# Replacements in a minibinder designed against SecB

The target was the bacterial preprotein translocase subunit SecB.

Target sequence: MQSASFSIINYQFDEVYINLHNYKEGDLGILFTTKGVFQKDKKVFELIFSVSLQHENTEPFVRINCKGLFEFKNVETIEDIPDFFYKNSIAILFPYVRAYISLVTTQANVPGIILPTYNLSSLEEKLRNNTTEA

Starting binder sequence: SRLWRRLRELRREARRVGGEAGAIALLILDLQEADMEEAERQGQMTEEVRDDFYPVFDYVQSQLDEQ

Co-folded model of the target and the binder:
């Protein structure tokens, strides 16, 4: 069997929500999630990287979805996806997501928010646990 | 090694390109470097593992080339 490999097809911010009526004073909460769908017939992996910004006991004032599409060679089933893909796909998308959050918050003229990197290992675990085959 | 040389070359190019594209590339490369250091520290840098970094490096190269 040849080594499995992947390449990114594209990425897109396909949902952007801003509602400053929900912007409050208080401790800022940042929620990261990842979810994956492997389309077996096309050998394409859809990664959905989501970020929500909200203050304590409020609704989100920013919510962003970034969808990344990755294609594979030498992968037939979800079990064939190489372990390093989950980490590497997130590593490719996270800088774009971080830049977009900074842009959105700065342009909305609220204090700019720069996403921290301390949760990236948990995102890899979430992606593994939230990946399904279609 | 060839892997570390490629990382350094991409980092230099990302700095030369600058701007948003350069900054994004540098962050991707920083995340890859952390993984490479961890893999070496754990004794897990096999040839197979090294090969997993090149798709990311190729992506970064392609993004920098578009500038």
């Amino acid at each position: 069997m040849q080594s499995a490999s992947f390449s990114i097809i594209n990425y897109q911010f396909d949902e952007v929500y801003i509602n400053l009526h929900n912007y409050k004073e208080g401790d800022l909460g940042i929620l990261f999630t990842t979810k994956g769908v492997f389309q077996k017939d096309k050998k394409v992996f859809e990664l959905i990287f989501s970020v929500s910004l909200q203050h304590e006991n409020t609704e989100p004032f920013v919510r962003i979805n970034c969808k990344g599409l990755f294609e594979f060679k030498n992968v037939e089933t979800i079990e064939d996806i190489p372990d390093f893909f989950y980490k590497n796909s997130i590593a490719i998308l996270f800088p774009y997501v971080r830049a977009y959050i900074s842009l959105v918050t700065t342009q909305a003229n609220v204090p700019g928010i720069i996403l921290p990197t301390y949760n990236l290992s948990s995102l890899e675990e979430k992606l593994r646990n939230n990946t399904t085959e279609a | 090694s060839r892997l570390w040389r490629r990382l350094r070359e991409l980092r230099r190019e990302a700095r030369r390109v600058g701007g948003e594209a350069g900054a994004i590339a540098l962050l991707i490369l920083d995340l890859q470097e952390a993984d490479m250091e961890e893999a070496e520290r754990q004794g897990q840098m096999t040839e197979e593992v090294r090969d997993d970094f090149y798709p990311v490096f190729d992506y970064v190269q392609s993004q920098l080339d578009e500038q």

Nothing was measured in the lab: every structure and every effect was a computed prediction.

## Mutant 1

Four binder replacements came together: isoleucine 24 to leucine, leucine 31 to methionine, valine 49 to isoleucine and aspartate 52 to glutamate. In helix 2, Ile24 had touched SecB's Pro95 and Tyr96, and Leu31 its Ala91 and Leu120. In helix 3, Val49 had no steady partner, while Asp52 met the target's Phe84 and made a backbone hydrogen bond with its Asn88.

Predicted affinity was far lower than for the starting design. The binder could not be placed reliably, and no single replacement could be blamed.

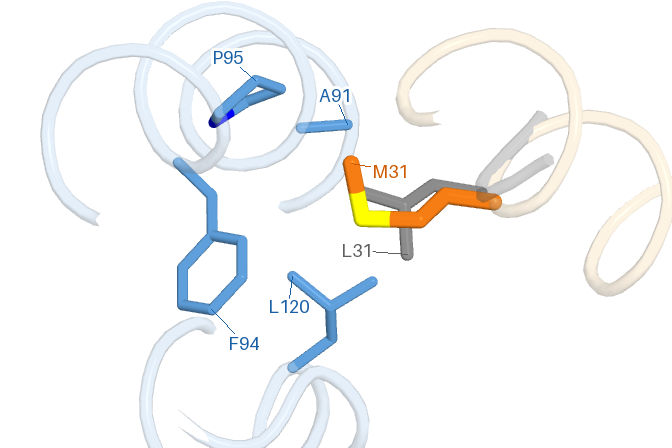
Leucine 31 to methionine, with the old side chain gray, the new one orange, and SecB's Ala91, Phe94, Pro95 and Leu120 blue. The close-ups each come from a single predicted structure, whose polar contacts are dashed; some don't hold up in repeat predictions, and the text doesn't count them.

## Mutant 2

Changing valine 56 to tyrosine altered a helix 3 residue that rested on SecB's Asn88 and Ile92. The replacement was predicted to be highly deleterious. No dependable binding mode emerged; the ring was probably too large for valine's space.

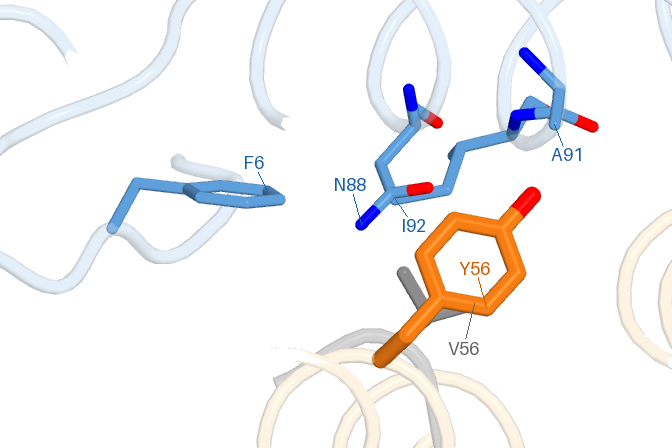
Valine 56 to tyrosine, overlaid on the earlier pose beside SecB's Asn88 and Ile92.

## Mutant 3

Further along helix 3, the binder's Gln63 only grazed the target's Tyr96. Changing glutamine 63 to glutamate was expected to reduce affinity. Glutamate kept the same marginal touch, so the contacts did not explain the loss.

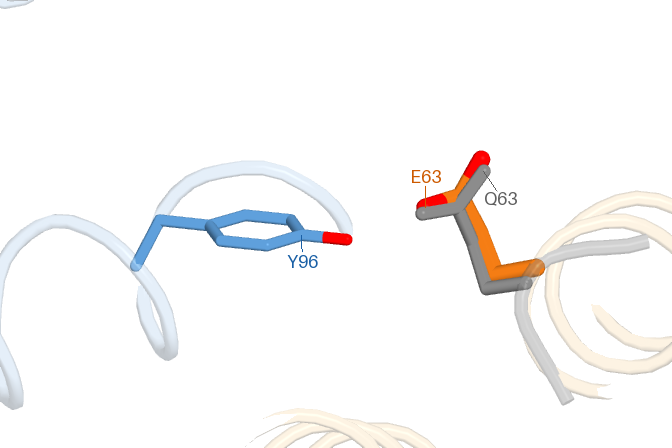
Glutamine 63 to glutamate near SecB's Tyr96.

## Mutant 4

Replacing isoleucine 28 with leucine shifted a methyl branch in helix 2, where the binder lay against SecB's Ile92 and Pro95. Predicted affinity was much lower. The complex became uncertain, suggesting that shape mattered here beyond hydrophobicity alone.

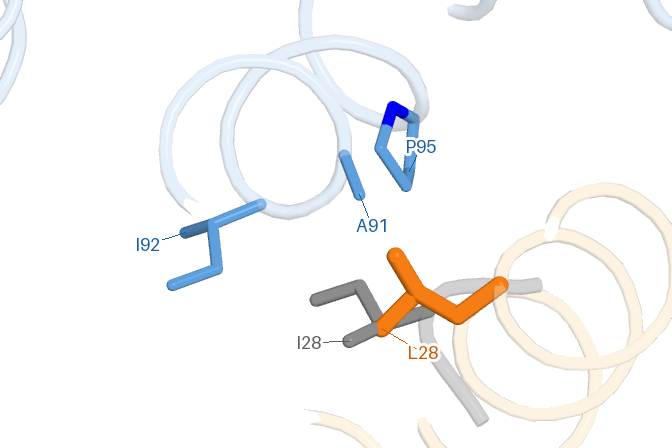
Isoleucine 28 to leucine beside SecB's Ala91, Ile92 and Pro95.

## Mutant 5

In helix 3, Pro55 sat against the target's Phe6. Changing proline 55 to methionine was predicted to be very harmful. The binder's position was left in doubt; perhaps the starting interface relied on that compact contact.

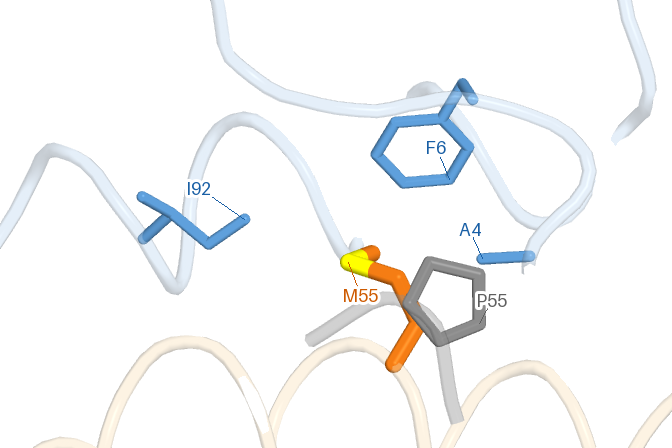
Proline 55 to methionine with SecB's Ala4, Phe6 and Ile92.

## Mutant 6

At the same contact with SecB's Phe6, the next replacement was proline 55 to leucine. It was expected to reduce affinity sharply. Leucine generally suits a helix better than proline does, yet it gave no trustworthy complex in this background.

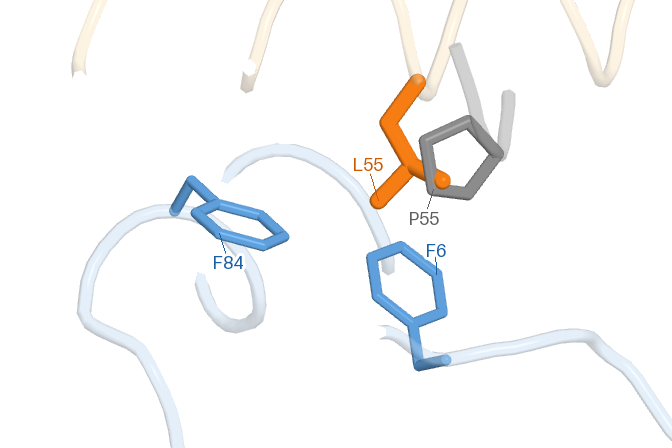
Proline 55 to leucine with SecB's Phe6 and Phe84.

## Mutant 7

Changing proline 55 to isoleucine put a beta-branched residue where the ring had met the target's Phe6. Predicted affinity was far lower, and the starting binder remained the best design so far. With the placement again unreliable, no contact could explain the result.

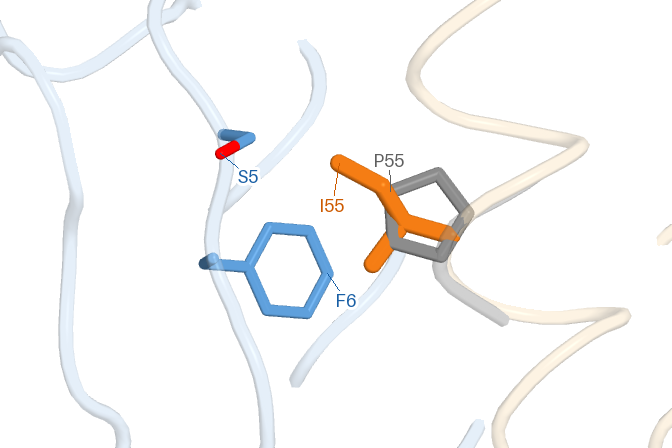
Proline 55 to isoleucine, overlaid on the earlier pose near SecB's Ser5 and Phe6.

## Mutant 8

In helix 2, Leu27 lay across SecB's Phe94, Pro95 and Arg98. Changing leucine 27 to aspartate was predicted to be beneficial, and this became the best design so far.

Asp27 gave up Phe94, stayed against Pro95 and formed a salt bridge with Arg98. The binder's Leu31 also reached Pro95. Pairing the arginine's positive charge was probably worth more than the lost hydrophobic contact.

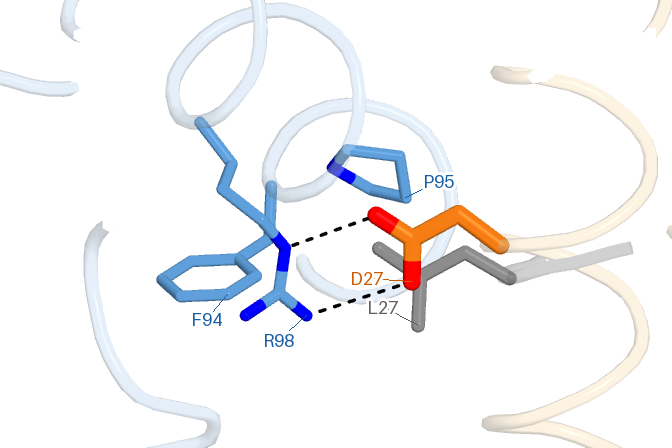
Leucine 27 to aspartate beside SecB's Phe94, Pro95 and Arg98.

## Mutant 9

With Asp27 carried forward, proline 55 to leucine was tried again at the contact with SecB's Phe6. This time it was predicted to be roughly neutral, and proline was retained.

Leu55 leaned on the target's Phe84 instead, while the binder's Asp52 lost its backbone hydrogen bond with Asn88 of SecB. The new salt bridge may have let the interface absorb a replacement that the starting design could not.

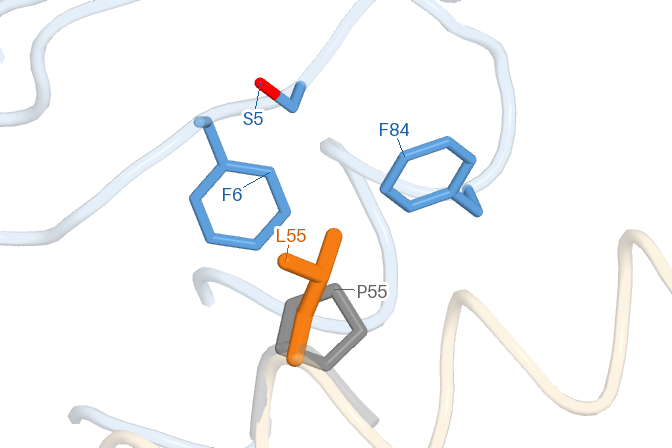
Proline 55 to leucine near SecB's Ser5, Phe6 and Phe84.

## Mutant 10

This mutant combined isoleucine 24 to proline, aspartate 27 to glutamine, leucine 31 to phenylalanine and glutamate 66 to alanine. The first three binder positions surrounded SecB's Pro95, with Asp27 also pairing with its Arg98; Glu66 had no lasting contact.

Predicted affinity was far lower than for the best design so far. Phe31 added the target's Phe94, but Gln27 traded the salt bridge for a hydrogen bond and Pro24 lost Pro95. The binder's Val56 and Tyr59 also lost packing against SecB's Ile92 and Tyr96, respectively. The missing charge and a proline distorting helix 2 were both plausible causes.

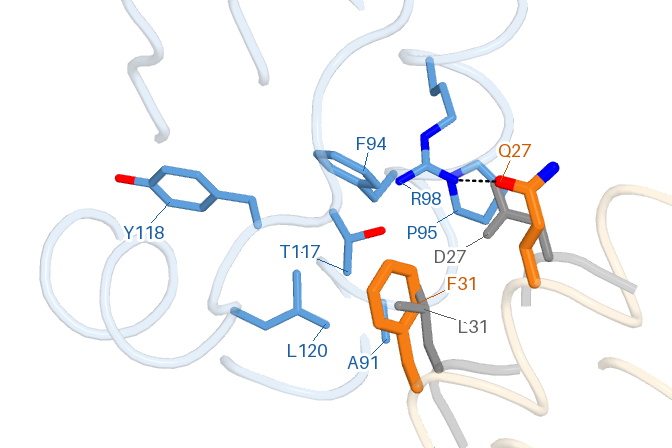
Leucine 31 to phenylalanine and aspartate 27 to glutamine, with SecB's Phe94, Pro95 and Arg98.

## Mutant 11

The replacements were glutamate 20 to threonine, aspartate 35 to glutamate, valine 56 to phenylalanine and tyrosine 59 to aspartate. Glu20 had no regular partner, Asp35 formed a salt bridge with SecB's Lys87, and Val56 met its Asn88 and Ile92. Tyr59 touched the target's Ile8, Ile92 and Tyr96, hydrogen bonding to the last.

Together they were predicted to be strongly deleterious. The complex was poorly defined, possibly through crowding at position 56 or a charge facing hydrophobic residues at 59.

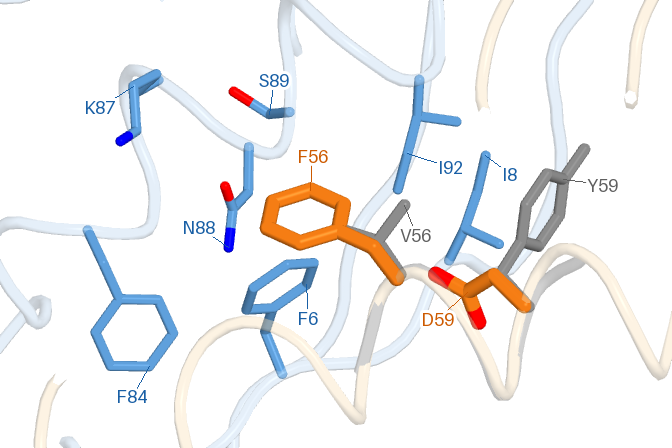
Tyrosine 59 to aspartate and valine 56 to phenylalanine, overlaid on the earlier pose near SecB's Ile8, Asn88 and Ile92.

## Mutant 12

Four aromatics entered the binder: isoleucine 24 to tyrosine, isoleucine 28 to phenylalanine, glutamine 32 to tyrosine and valine 56 to phenylalanine. Both isoleucines had touched SecB's Pro95, Gln32 had brushed its Asn88 and Ala91, and Val56 had met its Asn88 and Ile92.

The set was expected to reduce affinity greatly. No convincing arrangement was found, probably because so much bulk could not fit against the target's helical surface.

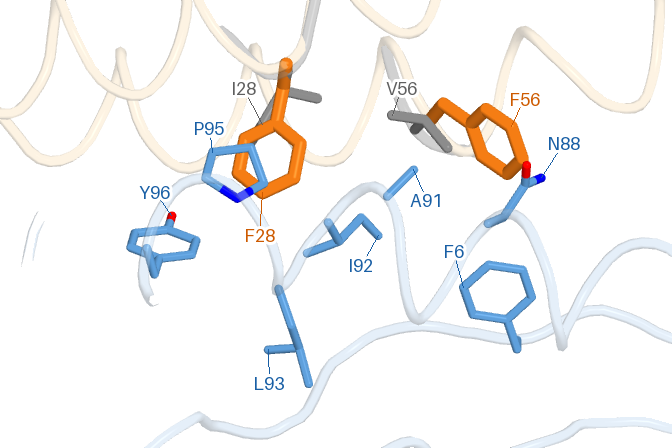
Valine 56 and isoleucine 28 each changed to phenylalanine, overlaid on the earlier pose by SecB's Asn88, Ile92 and Pro95.

## Mutant 13

Next came isoleucine 24 to glutamine, isoleucine 28 to leucine, glutamine 44 to glutamate and tyrosine 59 to phenylalanine. The isoleucines had flanked SecB's Pro95 and Tyr59 had hydrogen bonded to its Tyr96, while Gln44, in a binder loop, had no stable contact.

Predicted affinity was much lower, with no reliable binding mode. Leu28 was a reasonable suspect, having been predicted harmful alone in the starting design, though the others could have contributed.

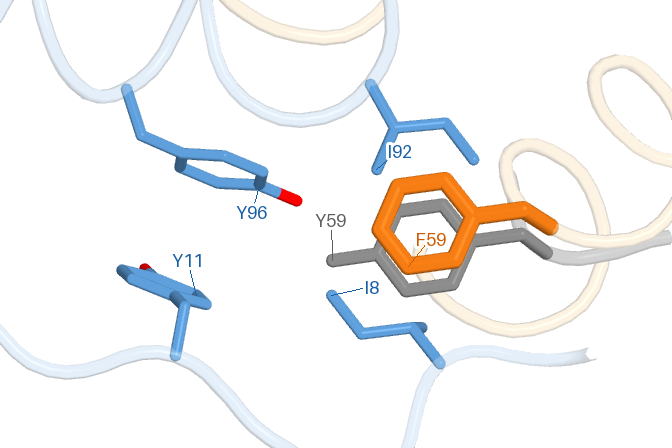
Tyrosine 59 to phenylalanine among SecB's Ile8, Tyr11, Ile92 and Tyr96.

## Mutant 14

Changing isoleucine 24 to valine trimmed one carbon from a binder side chain touching SecB's Pro95 and Tyr96. This was predicted to be very harmful. The binder no longer settled convincingly on the target, suggesting that isoleucine's full reach mattered.

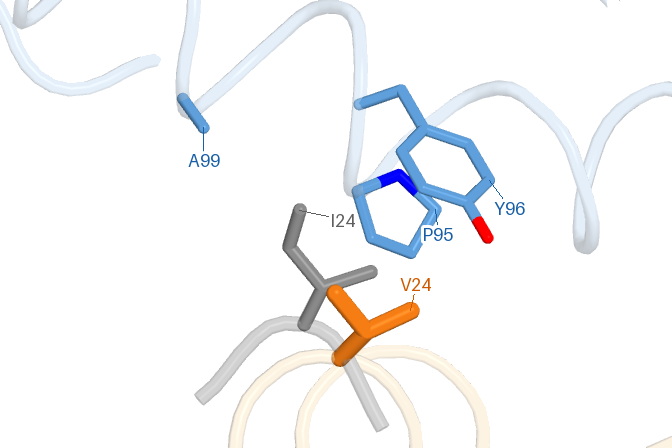
Isoleucine 24 to valine beside SecB's Pro95, Tyr96 and Ala99.

## Mutant 15

This mutant joined leucine 31 to phenylalanine, aspartate 35 to isoleucine, tyrosine 59 to histidine and glutamine 63 to glutamate. Leu31 had touched SecB's Ala91, Pro95 and Leu120, and Asp35 had paired with its Lys87. Tyr59 had lain on the target's Ile8, Ile92 and Tyr96, with Gln63 skimming the last.

Predicted affinity was far higher, and all four replacements joined Asp27 in the best design so far.

Phe31 covered SecB's Ala91, Phe94, Pro95 and Thr117. Ile35 gave up the salt bridge but lay against the target's Phe84, Lys87 and Leu120, while His59 kept the Ile8 contact and the hydrogen bond to Tyr96. Elsewhere, the binder's Ile28 reached Tyr96, its Ala39 met Phe84, and its Gln32 hydrogen bonded to SecB's Asn88. Broader hydrophobic packing along helix 2 was the likely reason, although no replacement could be credited alone.

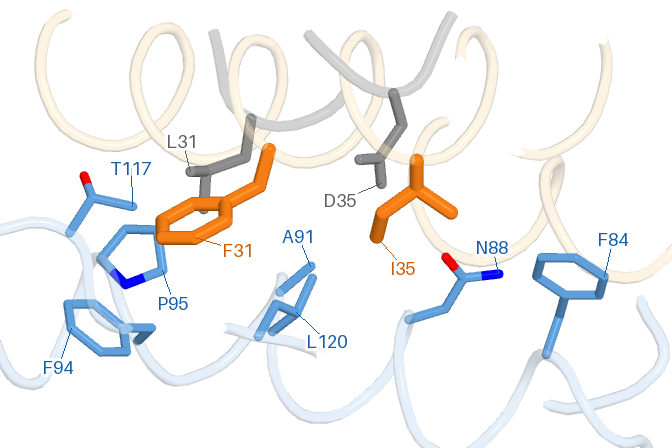
Leucine 31 to phenylalanine and aspartate 35 to isoleucine, with SecB's Phe84, Ala91, Phe94 and Leu120.

## Mutant 16

That design received isoleucine 28 to tryptophan, glutamine 44 to isoleucine, valine 49 to tryptophan and tyrosine 54 to histidine. Ile28 had contacted SecB's Pro95 and Tyr96, Gln44 and Val49 had bordered its Phe84, and Tyr54 had grazed its Gln2.

The combination was expected to reduce affinity severely and was not kept. The binding geometry was uncertain; the tryptophans may have overfilled sites that were already packed.

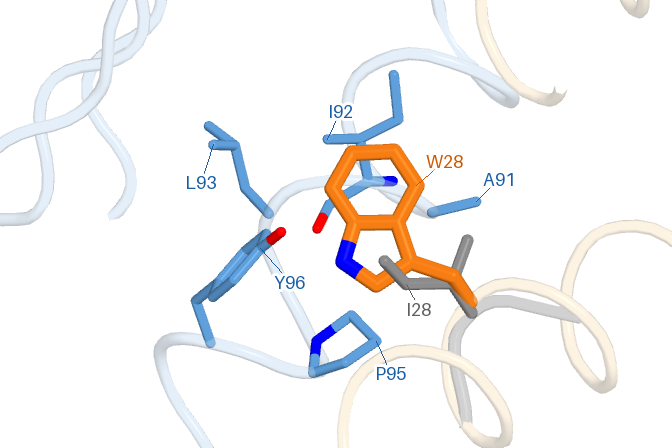
Isoleucine 28 to tryptophan, overlaid on the earlier pose near SecB's Ile92, Pro95 and Tyr96.

## The final design and what SecB favored

Mutant 15 was the best overall, with a confidently modelled interface and far higher predicted affinity than the start. It carried Asp27, Phe31, Ile35, His59 and Glu63.

Final sequence: SRLWRRLRELRREARRVGGEAGAIALDILDFQEAIMEEAERQGQMTEEVRDDFYPVFDHVQSELDEQ

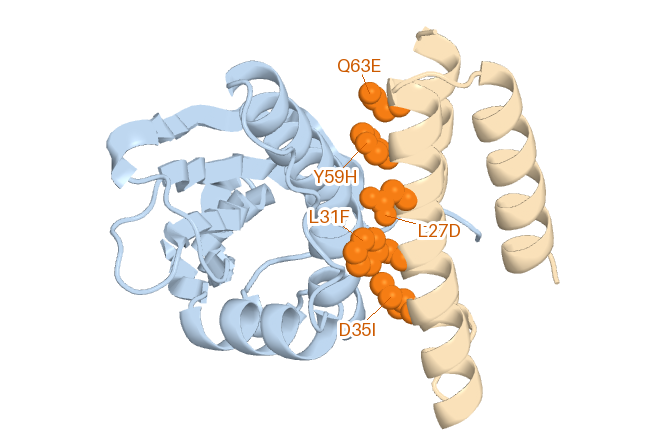
The final complex, with SecB pale blue, the binder pale orange and side chains that differ from the start as orange spheres.

In binder helix 2, the predictions favored isoleucines at 24 and 28 against SecB's Pro95 and Tyr96 region, and aspartate at 27 facing its Arg98. As part of a combination, they favored an aromatic at 31 over the target's Phe94 and a hydrophobic residue at 35 beside its Phe84. The binder's Ala39, Gln44, Val49 and Phe53 also gathered around Phe84, while its Gln32 and Asp52 hydrogen bonded to SecB's Asn88.

In helix 3, they favored a small valine at 56 against the target's Ile92, and a ring at 59 able to hydrogen bond to its Tyr96. Proline was the safest choice at 55, with leucine tolerated only once Asp27 was present. The predictions argued against shortening position 24, rebranching 28 or placing an aromatic at 56 and, from combined replacements only, against large rings at 28 or proline at 24.